Interviewer: This site mixes exposed hydrophobic side chains with acidic and basic ones, so a binder has to cover a greasy surface without stranding the charges beside it. The target is an anti-anti-sigma factor from Nonomuraea solani, possibly just one domain of it.

The target sequence is: MYGRHPPLTDVTLVPHPLGLKVTGEIDYANRHVLAGALDQALQTGKQDLRLDLSGLTFIDVAGMRVIVAGAGRLPQGRRLILAPVSPQARRLLTLTGWRHASGLHMP

The starting design, a 73-residue minibinder, is: SLRIFRIVEKIINPILRVEKGITEAKEKGGSPEQRKKIKALKKELKKLEELLEQVQKEPGVELKELFAEGLFA

Folding the sequences together gives this model.
Amino acid sequence: MYGRHPPLTDVTLVPHPLGLKVTGEIDYANRHVLAGALDQALQTGKQDLRLDLSGLTFIDVAGMRVIVAGAGRLPQGRRLILAPVSPQARRLLTLTGWRHASGLHMP
Amino acid sequence: SLRIFRIVEKIINPILRVEKGITEAKEKGGSPEQRKKIKALKKELKKLEELLEQVQKEPGVELKELFAEGLFA
């Protein structure tokens, strides 16, 4: 039992529309879980990839870099869509200016 | 440069953690313990924000440019 902590990190494939749902916290120690899931999902087709961050309770700079760098690797016309974005993740995207990064879309 | 980006990252990550701590403490209600915790966290946040402001006073330091470069870190 995790002692009333939320699960540290969970990244789940969502099929319709294709995407990932991220819950818990992401930092330097576990960002590889997100990176691996992103790599796999990006190889699944050519459609936009949706990232549901509503359950993300914390993300640090290293974790957000995984998302933003992943979006930057997309070919023209393909987007990484952050929908919905948790308040903390939105604050970090705004603070860094990464909200406007290539390949990233926030409805 | 990358060295300055890492310094800024090491200030911002604690800011994010302290802000989360304040939010969580507020959600737990207004007990004397929680109010004391919030006060301590706000004091720490102010120190971190002042440090970040000091770093930004250095010539050539611009946060959004540093973070654009940091994507390659």

How do they meet?

Designer: Binder helix 1 lies across the target's F58, V61, L92 and L95, with salt bridges to E25, D27 and R91. Helix 3 meets the target around R65, V68 and W98. All structures and binding changes here are computed, from a model's assessment of each predicted interface, and none is measured.

Interviewer: What does E19R+F67L+A73E do to the binder?

Designer: It is predicted to bind far worse, with no reliable pose. E19 pairs with target R91, which arginine would probably repel, and leucine replaces a ring resting on target V61, T96 and W98. A73 only grazes the target. The mutations' separate effects are unknown.

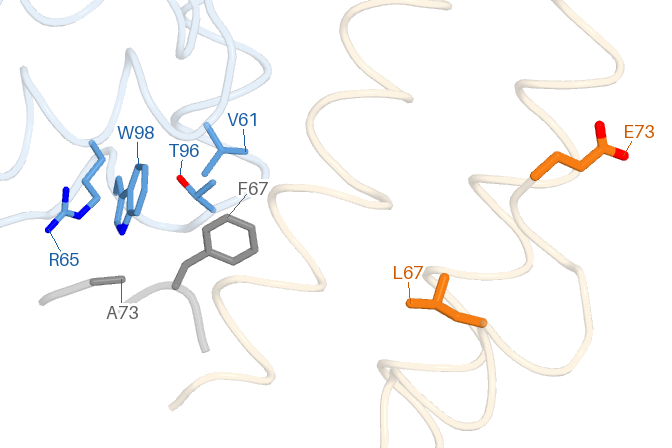
F67L and A73E overlaid on the earlier pose near target V61, R65, T96 and W98, with old side chains gray, new ones orange and target residues blue. Dashes in these pictures mark polar contacts in a single prediction; the discussion ignores those that don't recur across predictions.

Interviewer: And Q54R+L71V?

Designer: This mutant ranks worse. In helix 3, L71 touches target V68 and W98 and makes a backbone hydrogen bond to R65, whereas the shorter valine holds no stable contact here. Position 54, in helix 2, stays off the interface.

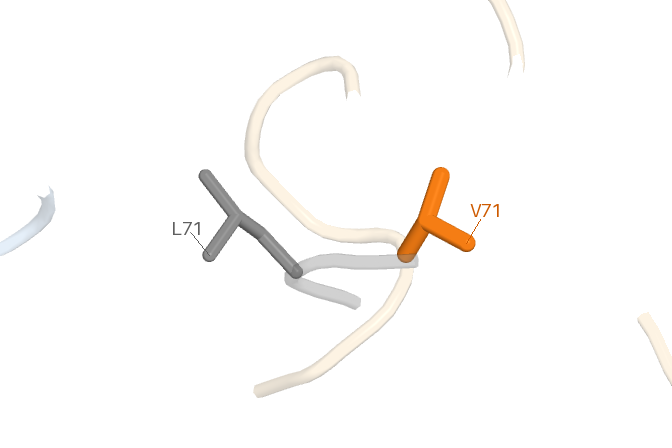
L71V, with no target residue near enough to draw.

Interviewer: What about E9R+N13Q in helix 1?

Designer: Predicted binding is greatly reduced. Both original residues lie against target V61, and N13 also touches D60 and hydrogen-bonds to the V61 backbone. The binder adopts another pose, where neither replacement engages. Glutamine may be too long for that bond.

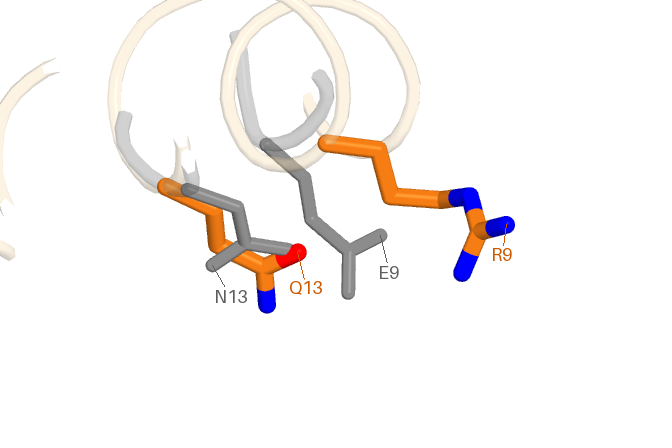
E9R and N13Q, with no target residue within drawing range.

Interviewer: How does F5Y+L71V fare?

Designer: The predicted effect is negative. Tyrosine loses F5's contact with target V61, valine loses L71's contacts, and binder R17 parts from target E25.

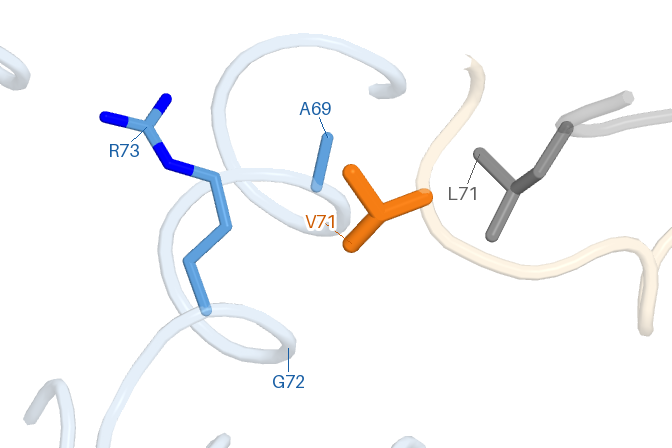
L71V beside target A69, G72 and R73.

Interviewer: Suppose helix 3 takes F67R+L71D.

Designer: That is predicted to be harmful. Charged groups replace hydrophobic ones that cover target W98, and they merely brush the target as the pose shifts. Burying a charge is costly, which may explain the retreat.

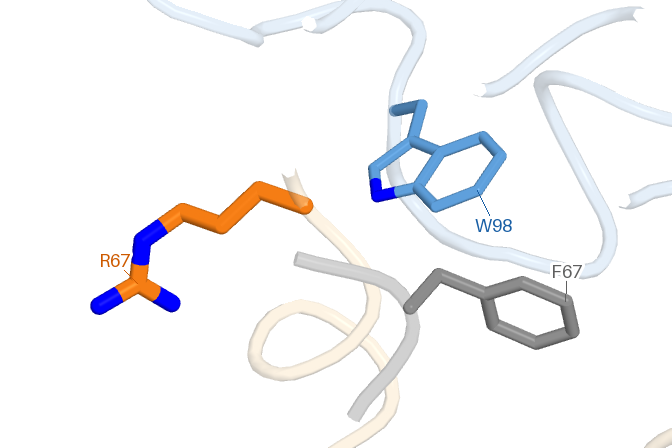
F67R near target W98.

Interviewer: What happens with F5M+R17D+F67L?

Designer: It ranks far worse, and the model finds no dependable pose. R17 forms salt bridges with target E25 and D27, so aspartate would bring acid toward acid. The rings at binder positions 5 and 67, both against target V61, also disappear, so the cause is unresolved.

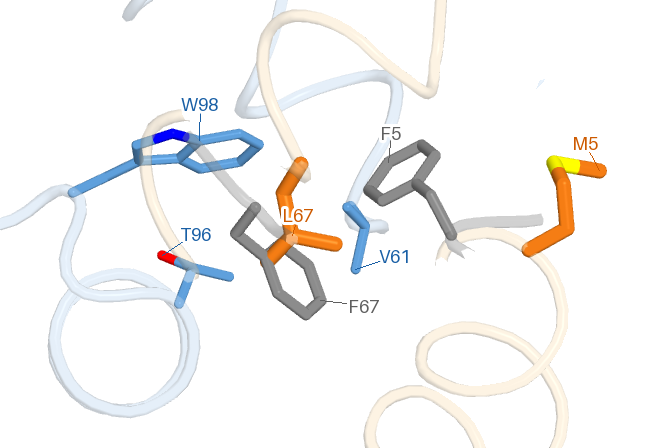
F5M and F67L with target V61, T96 and W98.

Interviewer: And R17E+L51E+F72N?

Designer: Predicted binding is sharply reduced. E17 still rests on target F58, but the salt bridges vanish, as expected from reversing the charge. L51 has no lasting target contact and F72 hardly any, though replacing them could disturb the binder's fold.

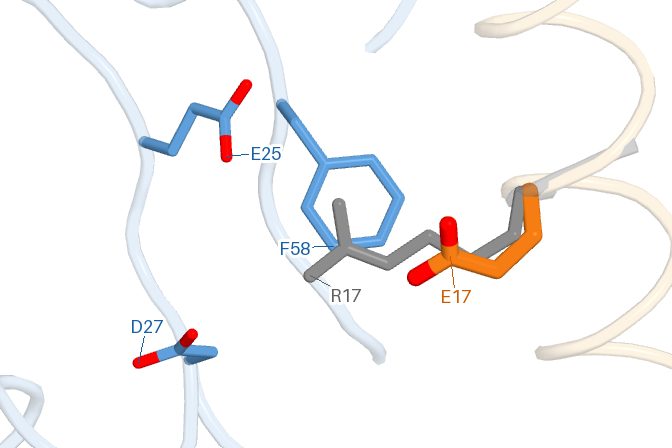
R17E beside target E25, D27 and F58.

Interviewer: What does L16W+A73Q give?

Designer: A mutant predicted to bind much worse, without a credible pose. L16 sits against target F58 and L92, where tryptophan may be too bulky. Position 73 is the binder's peripheral last residue.

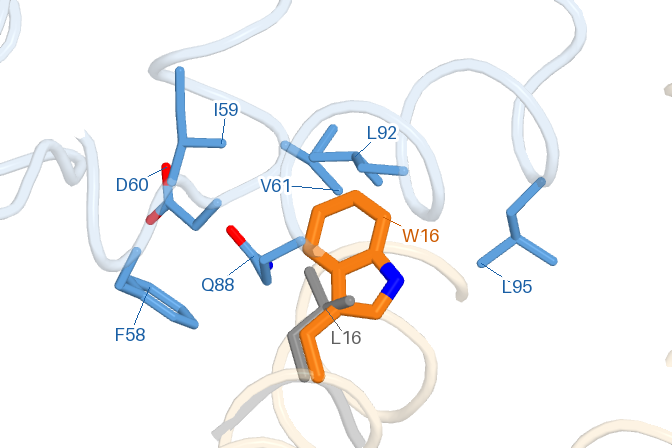
L16W overlaid on the earlier pose among target F58, V61, L92 and L95.

Interviewer: How about P59K+L71V?

Designer: It is predicted to bind better, and becomes the working design. Valine keeps leucine's contacts with target V68 and W98, though not the bond to R65, and binder L63 now reaches target L95. Position 59 stays off the interface, but removing proline may relax helix 2. Since L71V also appears in mutants that rank worse, valine alone cannot be credited.

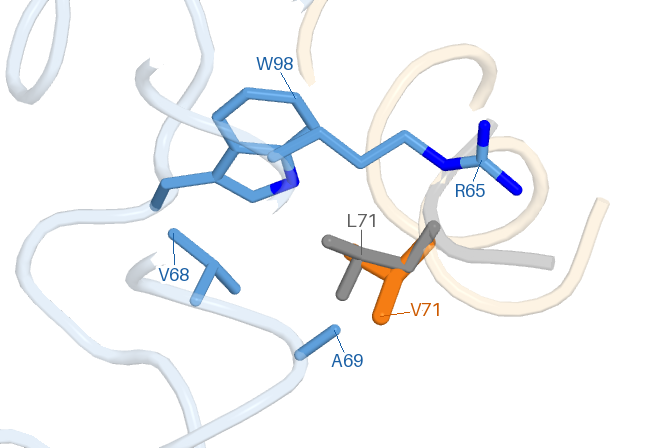
L71V with target R65, V68, A69 and W98.

Interviewer: On that working design, what does I12S+V71K do?

Designer: The predicted effect is strongly negative. I12 covers target V61 and L95, which the small, polar serine only skims. Lysine abandons V71's hydrophobic contacts, the pose moves, and binder R17 loses its salt bridges.

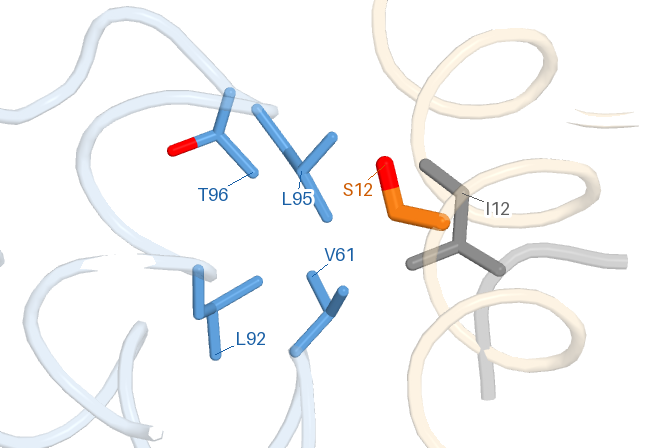
I12S with target V61, L92, L95 and T96.

Interviewer: And F67Y+V71K?

Designer: This ranks far worse too. In a shifted pose, tyrosine stays on target T96 and W98 but loses V61 and the backbone bond to W98. Lysine again finds no partner, perhaps because its charge suits neither the hydrophobic patch nor nearby target R65.

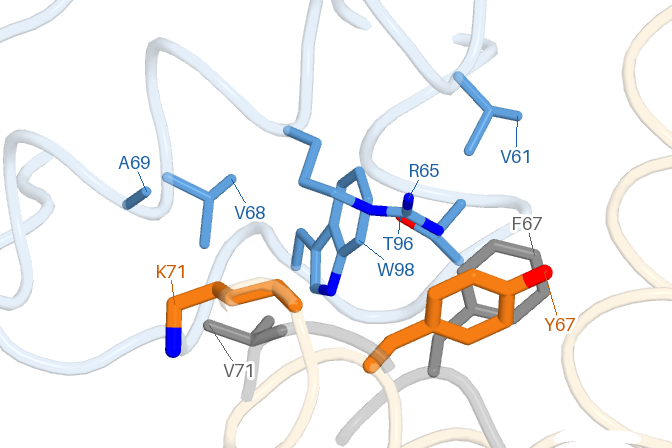
F67Y and V71K near target V61, R65, V68 and W98.

Interviewer: What about I12Y+E19R?

Designer: It is predicted to be very harmful, and no trustworthy pose emerges. Tyrosine may crowd target V61 and L95, where isoleucine fits, while arginine replaces the acid paired with target R91. Either could be responsible.

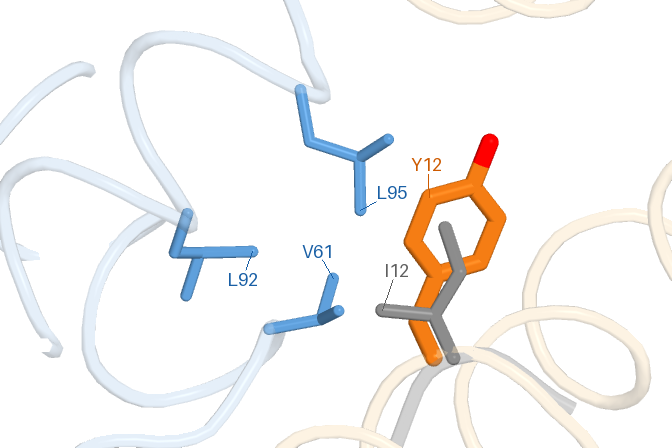
I12Y overlaid on the earlier pose near target V61, L92 and L95.

Interviewer: Take L63V+K64L+F67N in helix 3.

Designer: Predicted binding is heavily reduced. The binder shifts, V63 trades target L95 for G97, and L64 moves from G97 to T96 and W98, gaining backbone hydrogen bonds. Asparagine keeps none of F67's contacts, and the new ones apparently do not compensate.

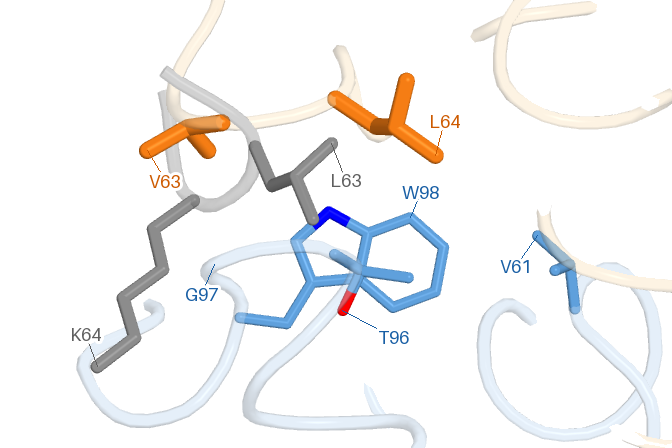
L63V and K64L with target V61, T96, G97 and W98.

Interviewer: What comes of F5Y+K28A+A73L?

Designer: Predicted binding is improved, so all three mutations join the working design. Y5 lightly touches target R65 and W98 as well as V61, and position 28 remains away from the target. The backbone hydrogen bond to target R65 passes from binder position 73 to V71. These small differences do not clearly explain the gain.

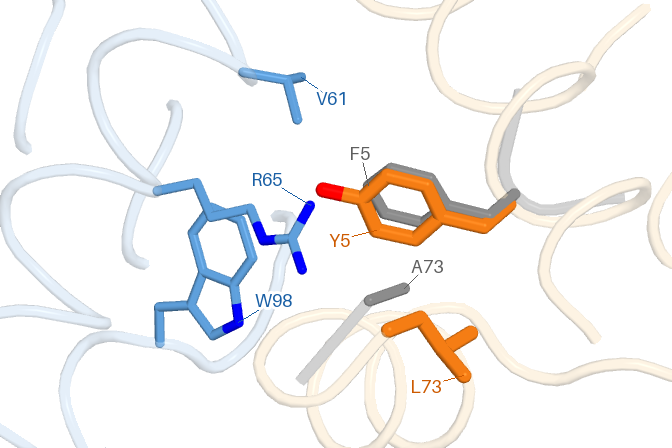
F5Y and A73L with target V61, R65 and W98.

Interviewer: From there, what does L16I+K20G do?

Designer: It ranks much worse. Isoleucine keeps target F58 and L92 and adds Q88 and R91, but in a displaced pose. Glycine gives up K20's salt bridge to target E25 and its contact with F58, and may also loosen helix 1.

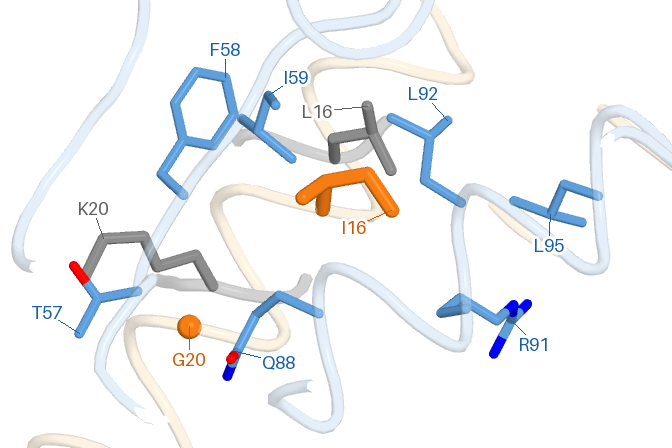
L16I and K20G near target T57, F58, Q88, R91 and L92.

Interviewer: And L16H+F67L?

Designer: The predicted effect is severely negative, with no convincing pose. Histidine brings polarity to target F58 and L92, and leucine removes the ring against target W98. Every mutant containing F67L has lacked a reliable pose, but each carries other mutations.

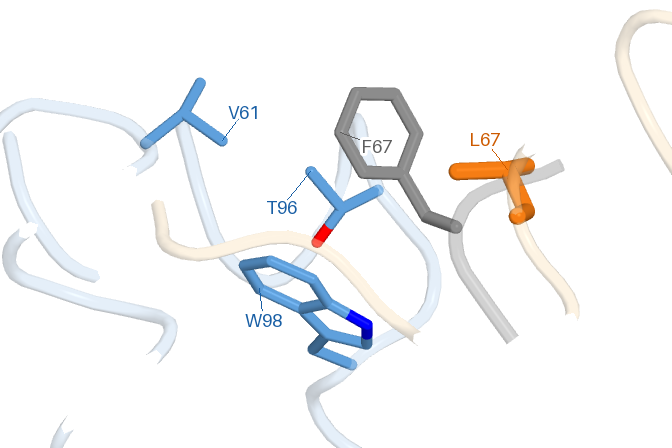
F67L overlaid on the earlier pose near target V61, T96 and W98.

Interviewer: L16F+R17K keeps a hydrophobe and a positive charge. How does it fare?

Designer: It is predicted to bind far worse. Phenylalanine touches target Q88 and R91 besides F58 and L92, yet binder E9 and N13 come off target V61. Lysine stays on F58 without arginine's salt bridges, suggesting that the reach and shape of arginine matter along with its charge.

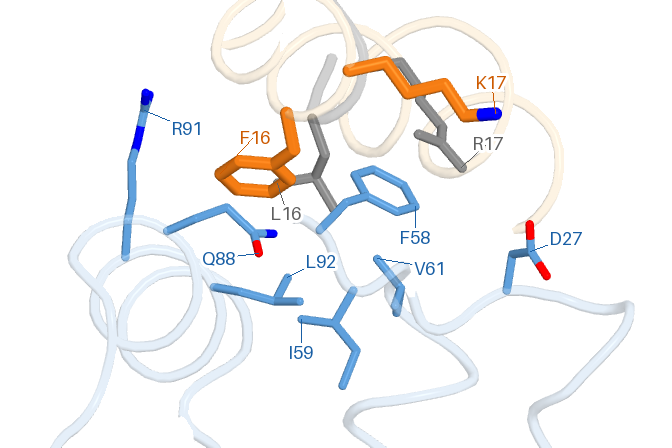
L16F and R17K with target D27, F58, Q88, R91 and L92.

Interviewer: What about N13Q+L16M?

Designer: Predicted binding is markedly reduced. Glutamine still touches target V61 but loses D60 and the backbone hydrogen bond. Methionine keeps target L92 and swaps F58 for Q88. The pose shifts, perhaps because these longer side chains seat helix 1 differently.

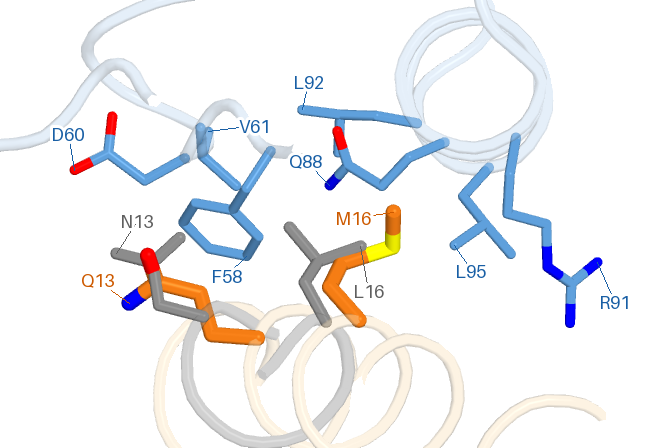
N13Q and L16M with target F58, D60, V61, Q88 and L92.

Interviewer: And I12F+L63Y+V71W?

Designer: This mutant ranks far worse. F12 keeps target V61 but loses L95, which Y63 scarcely reaches. W71 forfeits valine's contacts with target R65, V68, A69 and W98. The rings seem too large for these spaces, though none is tested alone.

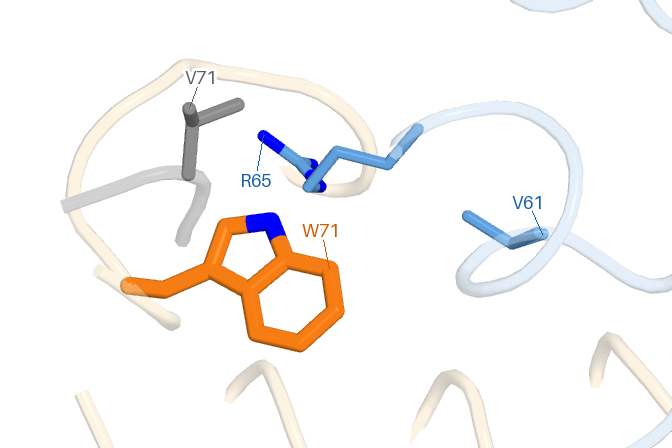
V71W near target V61 and R65.

Interviewer: Which design stands best overall?

Designer: The working design carrying F5Y+K28A+P59K+L71V+A73L. It is predicted to bind better than the start, and its modelled interface is confident.

Its sequence is: SLRIYRIVEKIINPILRVEKGITEAKEAGGSPEQRKKIKALKKELKKLEELLEQVQKEKGVELKELFAEGVFL

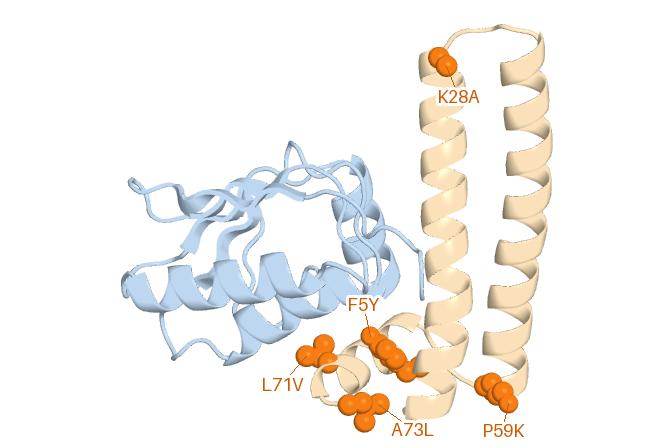
The whole final complex, with the target pale blue, the binder pale orange and side chains that differ from the start as orange spheres.

Interviewer: So what does this target want from a binder?

Designer: Every mutant combines mutations, so preferences at single positions are inferences. On helix 1, the predictions favor medium-sized aliphatic side chains, with I12 against target V61 and L95, and L16 against target F58 and L92. They favor E9 beside target V61 and the short amide of N13 bonded to that residue's backbone. Around these go complementary charges: R17 for target E25 and D27, K20 for target E25, and E19 for target R91.

On helix 3, they favor L63 on target L95, K64 against target G97, the F67 ring on target V61, T96 and W98, and a compact hydrophobe at 71 on target V68 and W98. The backbone of binder G70 and V71 hydrogen-bonds to target R65.

The predicted gains come with changes at the rim or off the interface, leaving the central residues intact. The predictions argue against reversed charges at 17 and 19, aromatic or polar replacements at 12 and 16, charge or bulk at 71, and giving up phenylalanine at 67. Even conservative swaps at 13, 16 and 17 appear only in mutants predicted to bind far worse.